The target, a DUF7054 domain-containing protein, had the sequence: MGGTVSTPQTDKFPLDTTESNDSLLRPSKLLLNVSIENTLGAIQVLMLPEDTVGQLVKVALMTYDKEKRRPLLKDTDPNRYQLHYSPFTLESLKVSEKLKNLGSRNFFLCSKPSSI

The starting binder, a nanobody (VHH), had the sequence: QLQLVESGGGLVQAGGSLRLSCTASGFASSMGWFRQGPGKEREFVASINNIMGTTYYADSVKGRFTISRDNAKNTLYLQMNSLKSEDTAVYYCAATKQTIARGGLDEELVDYWGKGTRVTVSS

Structure prediction before any mutation:
Amino acid sequence: MGGTVSTPQTDKFPLDTTESNDSLLRPSKLLLNVSIENTLGAIQVLMLPEDTVGQLVKVALMTYDKEKRRPLLKDTDPNRYQLHYSPFTLESLKVSEKLKNLGSRNFFLCSKPSSI
Amino acid sequence: QLQLVESGGGLVQAGGSLRLSCTASGFASSMGWFRQGPGKEREFVASINNIMGTTYYADSVKGRFTISRDNAKNTLYLQMNSLKSEDTAVYYCAATKQTIARGGLDEELVDYWGKGTRVTVSS
Repeated sequence: MGGTVSTPQTDKFPLDTTESNDSLLRPSKLLLNVSIENTLGAIQVLMLPEDTVGQLVKVALMTYDKEKRRPLLKDTDPNRYQLHYSPFTLESLKVSEKLKNLGSRNFFLCSKPSSI
Repeated sequence: QLQLVESGGGLVQAGGSLRLSCTASGFASSMGWFRQGPGKEREFVASINNIMGTTYYADSVKGRFTISRDNAKNTLYLQMNSLKSEDTAVYYCAATKQTIARGGLDEELVDYWGKGTRVTVSS
């Protein structure tokens, strides 16, 4: 798999510059999995690192709805949900937190409790 | 396992119009069109995100081409107006089941390709 390059290209210095430009053109997206409480199968979504937890919640719910998954959710309002690292973690993730700052690609989405 | 069948290609004079169709055998999260002209690399033309409801166009076709979908027929359309000789290409329908929150259908994300339909624009 060593590249034989048909066009002239020097390997001295250009990789960092080329990689910088190529990283803007390549998918820099994060592949995330969201499991919704009381449902089967994870929702798999490509997001940008600068997207937020709130945006991820919205996209996951929209995907579930548009794919016509069962069982039907009682409510699709993103404001009625919170995101966790797993079903076993107590604290929800901050809605404004950026996805690049999270230490996981797997998340659990559940209804907010009636209190804070 | 998703099958894509294109139709609607043909010969048309510059300035004319064609409508391409692509019938899919099932749901896809994003669908779109790519094209490959003579001696050129395949390039993105347009895509529609069936989850987010958004559309995306290459700069070379903005204002002339319109992508749309008929959910009842499970069919993707590309309306091509004001055709130019540089639009001559084989047009491929493309699809992915991967949900993309923002952005068009990158070629690297395409899971399924049609066989293509030829469009020739004569002067």

The site on the target comprised strand residues Leu31 and Gln44 to Met47, a helical face bearing Val59, Met62, Thr63, Lys66 and Glu67, and loop residues including Phe13, Lys29, Leu48 and Asp51. The binder initially met the helix with Phe27 of CDR1 and Ile51 and Met52 of CDR2, while CDR3 formed backbone hydrogen bonds with target Leu46. Residues were numbered sequentially along each chain, not by an antibody scheme. All structures and binding outcomes were computed predictions, and none was measured. Each candidate was made from the baseline, the best design up to that point.

The first candidate changed binder isoleucine 51, which lay against target Met62, Thr63 and Lys66, to aspartate. Predicted binding was greatly reduced. No reliable pose emerged, probably because a short, charged side chain was a poor substitute in a largely nonpolar contact.

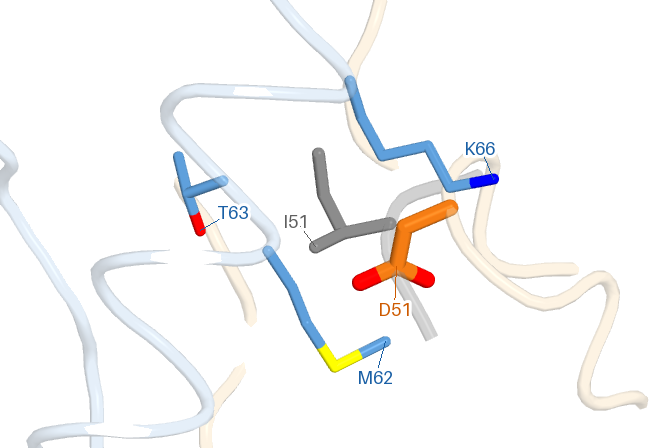
Isoleucine 51 to aspartate, overlaid on the baseline pose, with the old side chain in gray, the new one in orange and target Met62, Thr63 and Lys66 in blue. These views use one predicted model apiece and draw its polar contacts as dashes; the text follows the consensus of the predictions, so the two can differ.

Isoleucine 51 to glutamine was next combined with isoleucine 100 to valine, at a binder position that only grazed target Lys29 and Leu46. This candidate was far inferior by the score. It could not be placed with confidence. Lost nonpolar packing at position 51 seemed the likelier cause, although the edits were not separated.

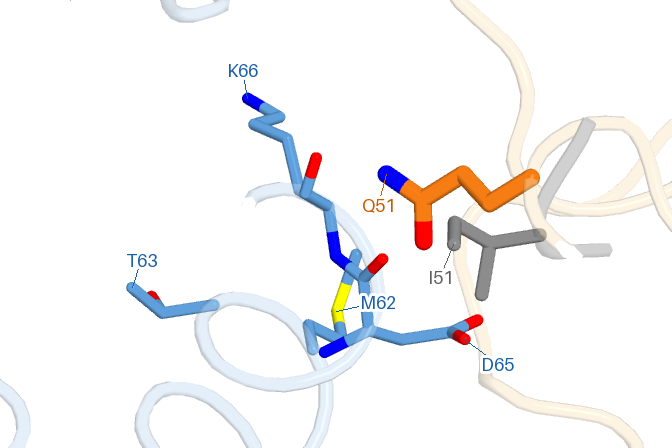
Isoleucine 51 to glutamine, with target Met62, Thr63, Asp65 and Lys66.

Glutamine 98 to arginine was paired with arginine 102 to aspartate. Binder Gln98 had contacted target Gln44 and Leu46, hydrogen bonding to the former's backbone, while Arg102 had formed a salt bridge with target Asp51 and a backbone hydrogen bond to Lys29. Predicted binding fell sharply, and the pose became uncertain. Repulsion between the new aspartate and target Asp51 was plausible, but the arginine could also have contributed.

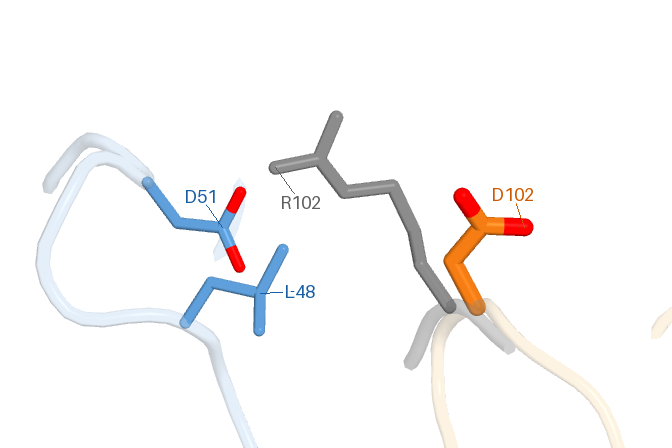
Arginine 102 to aspartate, overlaid on the baseline pose, with target Leu48 and Asp51.

Binder methionine 52, which rested on target Val59 and Met62, was changed to tryptophan. By the score, the result was far inferior. No dependable pose was found, suggesting that the bulky, rigid indole did not fit where flexible methionine had.

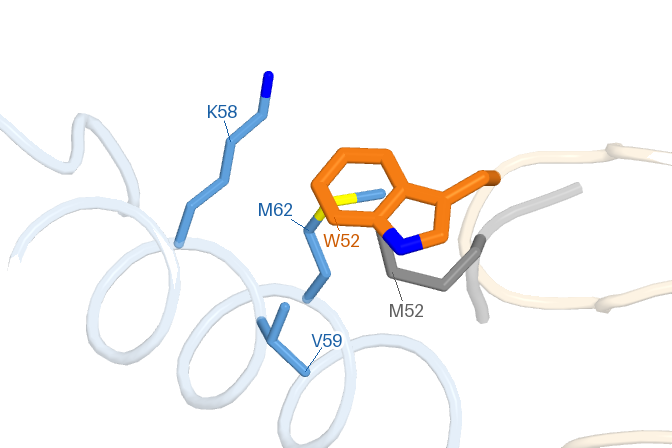
Methionine 52 to tryptophan, with target Lys58, Val59 and Met62.

Another candidate combined arginine 102 to histidine with aspartate 106 to glutamate. Binder Arg102 had bonded to target Asp51 and Lys29, whereas Asp106 had scarcely reached that lysine. Predicted binding was improved, and both edits entered the baseline. His102 lay against target Leu48 and Asp51 and hydrogen bonded to the latter, and Glu106 formed a salt bridge with target Lys29, although binder Thr99 lost its packing against target Thr63. Glutamate's longer reach and the histidine ring's packing may both have helped.

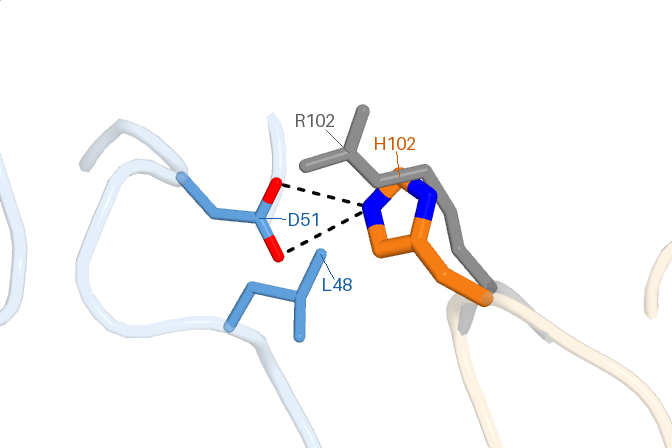
Arginine 102 to histidine, with target Leu48 and Asp51.

Binder glycine 53, which had no consistent target contact, was changed to aspartate. The candidate was superior by the score and became the baseline. In a shifted pose, Asp53 formed a salt bridge with target Lys66, and binder Thr99 gained a backbone hydrogen bond with target Gln44. The added charge pair probably helped to anchor CDR2 on the helix.

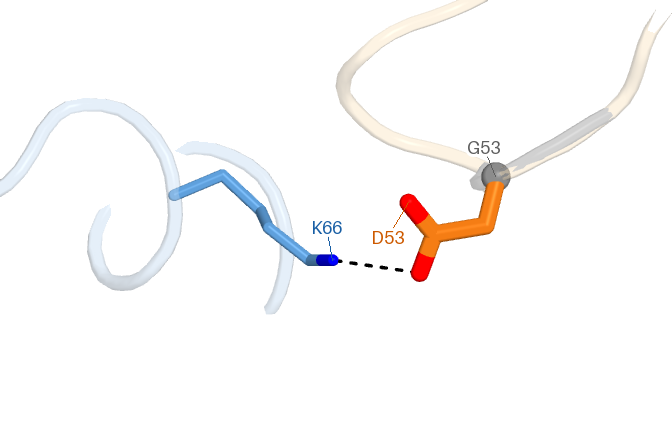
Glycine 53 to aspartate, with the earlier binder overlaid on the new pose beside target Lys66.

Threonine 99 to isoleucine altered a binder residue that paired with the backbone of target Gln44 and Leu46, touched Val45 and hydrogen bonded to Thr63. Predicted binding was much reduced. Ile99 contacted target Gln44, Val45 and Thr63 and kept the Leu46 bond, but the bonds to Gln44 and Thr63 disappeared. Binder Phe27 and His102 also lost some packing, while Gln98 gained some. Extra nonpolar surface apparently could not replace the threonine hydroxyl.

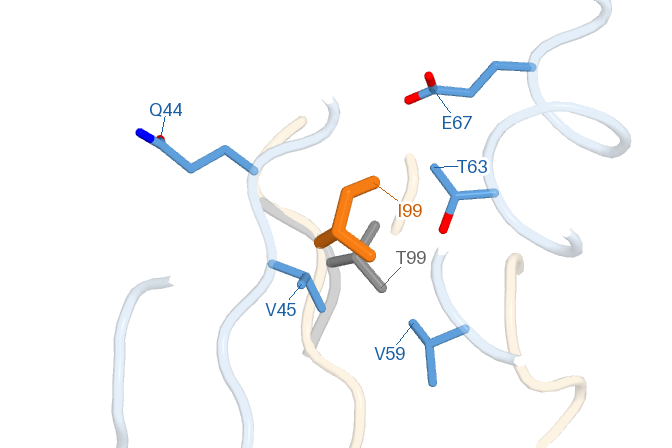
Threonine 99 to isoleucine, with target Gln44, Val45, Val59, Thr63 and Glu67.

Binder phenylalanine 27, which lay along target Lys66 and Glu67, was changed to tyrosine. This candidate proved far inferior by the score. The pose moved and Tyr27 only brushed target Lys66, so the added hydroxyl may have made the ring's original placement less favorable.

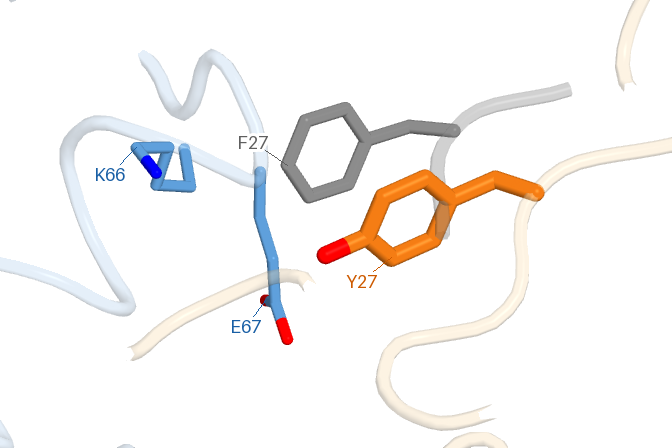
Phenylalanine 27 to tyrosine, with target Lys66 and Glu67.

Asparagine 50 to glycine was tested with glutamate 107 to aspartate. Binder Asn50 had made marginal contact with target Lys66, and Glu107 had no stable partner on the target. Predicted binding dropped steeply, leaving no trustworthy pose. The contacts did not explain this, though either edit might have altered a loop's conformation.

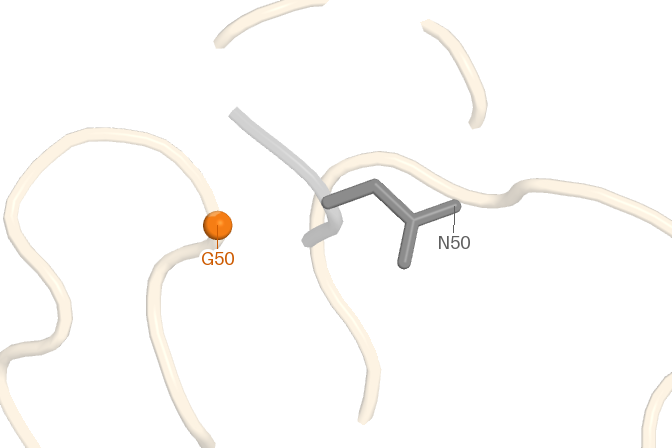
Asparagine 50 to glycine, with no target residue near enough to be drawn.

Phenylalanine 27 to leucine replaced the binder ring lying against target Lys66 and Glu67. The candidate was inferior by the score. Leu27 retained only the Glu67 contact, presumably because the smaller side chain could not span both target residues.

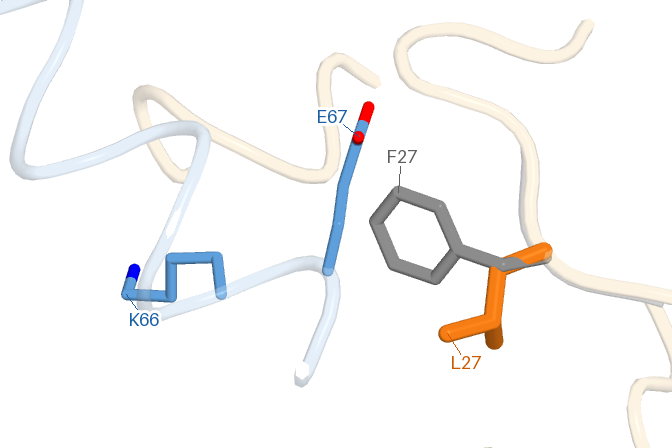
Phenylalanine 27 to leucine, with target Lys66 and Glu67.

Binder isoleucine 51, seated on target Met62, Thr63 and Lys66, was changed to leucine. A large reduction in predicted binding followed, and the binder could not be positioned reliably. Because the two residues were alike in size and hydrophobicity, the site seemed to favor isoleucine's particular branching.

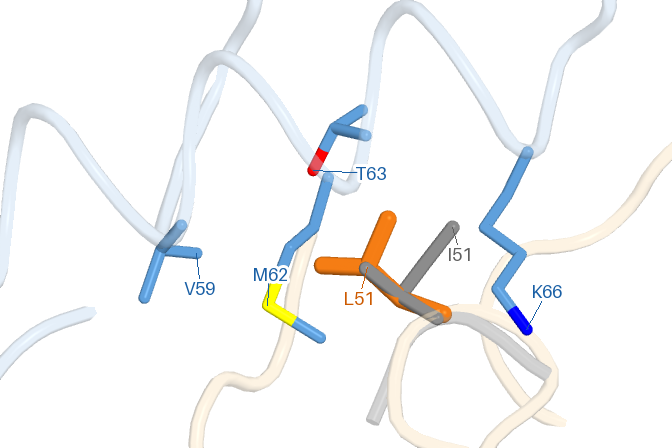
Isoleucine 51 to leucine, overlaid on the baseline pose, with target Val59, Met62, Thr63 and Lys66.

Lysine 97 to tyrosine altered a binder residue in glancing contact with target Glu67. Predicted binding was essentially unchanged, and the baseline was retained. Tyr97 touched that glutamate just as lightly, suggesting a peripheral role. As the pose shifted, binder Gln98 gained a hydrogen bond to the backbone of target Gln44, while binder Thr99 lost its own and gained packing against target Thr63.

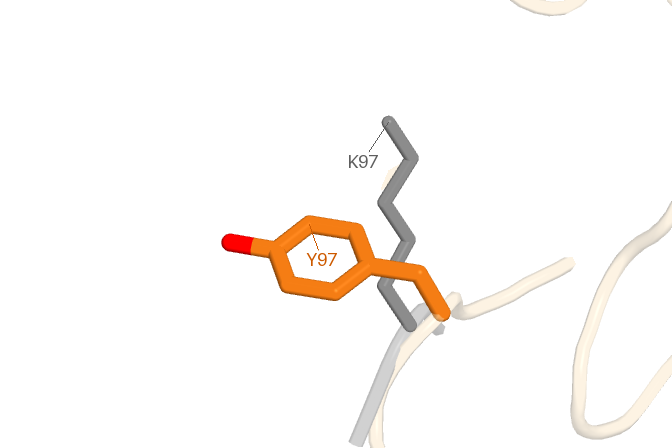
Lysine 97 to tyrosine, with no target residue close enough to be shown.

Methionine 52 to isoleucine changed the binder side chain that met target Val59 and Met62. Predicted binding was reduced. Ile52 reached only Met62, consistent with a preference for a long, slender side chain there.

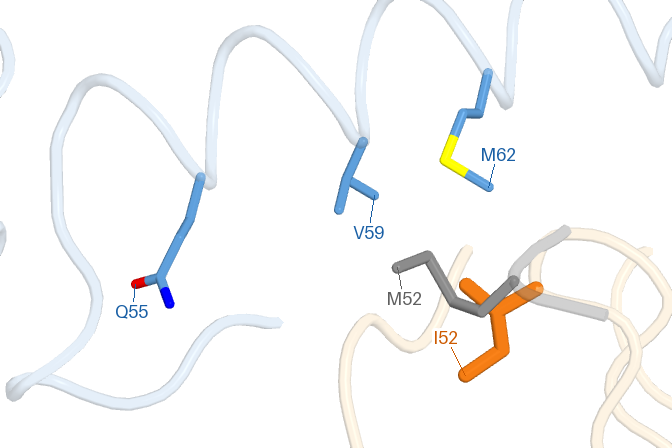
Methionine 52 to isoleucine, with target Gln55, Val59 and Met62.

Binder tyrosine 56, which lacked a persistent target contact, was changed to isoleucine. The candidate was about level with the baseline by the score and was not adopted. Ile56 likewise found no steady partner, so the position probably contributed little to the interface.

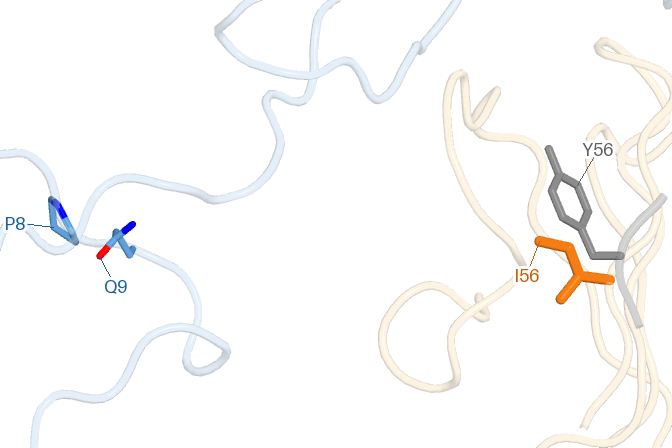
Tyrosine 56 to isoleucine, with target Pro8 and Gln9.

Glutamine 98 to isoleucine altered a binder residue that, in this baseline, only skimmed target Leu31 and Gln44. Predicted binding was improved, and the edit was carried forward. Ile98 packed against both residues, and a nonpolar side chain plausibly suited this strand surface better. The pose also shifted: binder Ile51 gained a backbone hydrogen bond to target Lys66, binder Arg69 no longer lay near that like-charged lysine, and binder Ala101 lost its packing against target Val59.

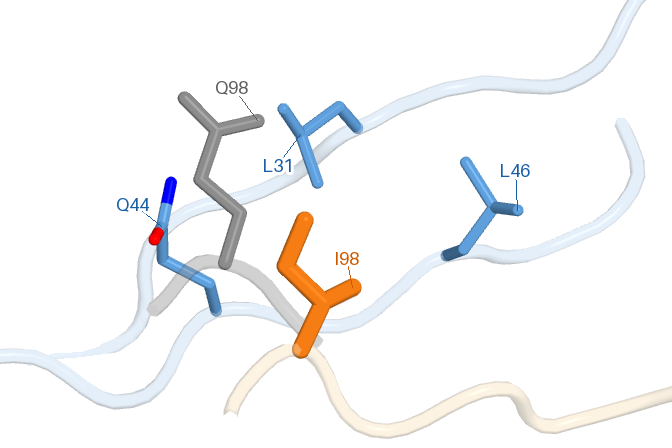
Glutamine 98 to isoleucine, with target Leu31, Gln44 and Leu46.

Phenylalanine 27 to tyrosine was combined with aspartate 53 to serine. The binder's ring had rested on target Lys66 and Glu67, and its aspartate had formed a salt bridge with that lysine. The pair was inferior by the score. Tyr27 kept both contacts this time, whereas Ser53 hardly reached the lysine. Loss of the salt bridge was a likely cause, but a cost from tyrosine could not be excluded.

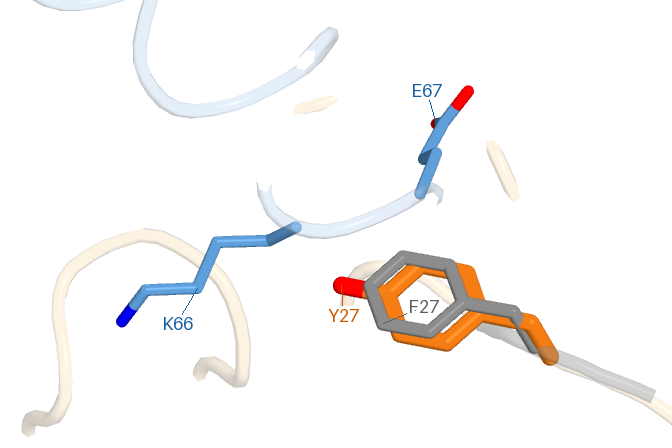
Phenylalanine 27 to tyrosine, beside target Lys66 and Glu67.

Isoleucine 51 to glutamine was paired with histidine 102 to glutamine. Binder Ile51 had contacted target Met62 and Thr63 and bonded through its backbone to Lys66, while His102 had engaged target Leu48 and Asp51. Predicted binding was greatly reduced. In an altered pose, Gln51 only grazed its helical partners, and Gln102 hydrogen bonded to target Asp51 and Lys29 but lacked histidine's packing. Earlier candidates pointed to position 51 as a probable cause, though both edits may have mattered.

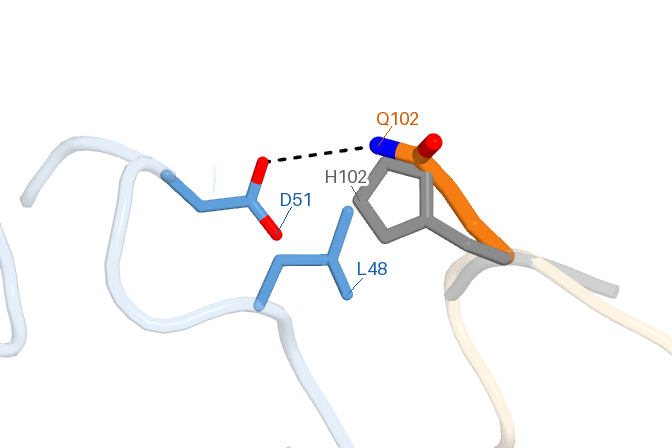
Histidine 102 to glutamine, with target Leu48 and Asp51.

The best design carried glycine 53 to aspartate, glutamine 98 to isoleucine, arginine 102 to histidine and aspartate 106 to glutamate. It was far superior to the start by the score, and its interface was predicted with confidence. Its sequence was: QLQLVESGGGLVQAGGSLRLSCTASGFASSMGWFRQGPGKEREFVASINNIMDTTYYADSVKGRFTISRDNAKNTLYLQMNSLKSEDTAVYYCAATKITIAHGGLEEELVDYWGKGTRVTVSS

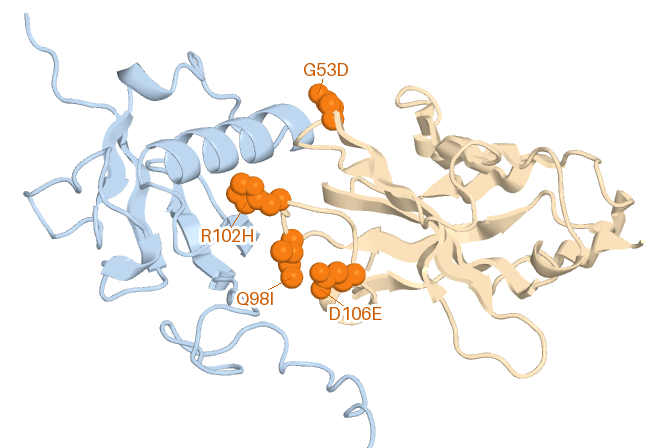
The whole final complex, with the target in pale blue, the binder in pale orange and side chains differing from the start as orange spheres.

Against the target helix, the predictions favored nonpolar binder side chains of specific shape: phenylalanine at 27, isoleucine at 51 and methionine at 52, with aspartate at 53 to pair with target Lys66. Along the strand, they favored a nonpolar Ile98 and a Thr99 able to hydrogen bond to target Thr63, in a CDR3 that paired its backbone with the target through Thr99 and Ala101 and laid Leu109 on target Phe13 and Leu46. At the target loops, they favored binder His102 and Glu106, tested only together, facing target Asp51 and Lys29 respectively. Binder positions 56 and 97 each tolerated the one substitution tried.

The predictions disfavored polar or differently branched residues at binder position 51, bulky or branched ones at 52, tyrosine or leucine at 27, and a nonpolar replacement for Thr99. They also argued against combining arginine at 98 with aspartate at 102, or glycine at 50 with aspartate at 107.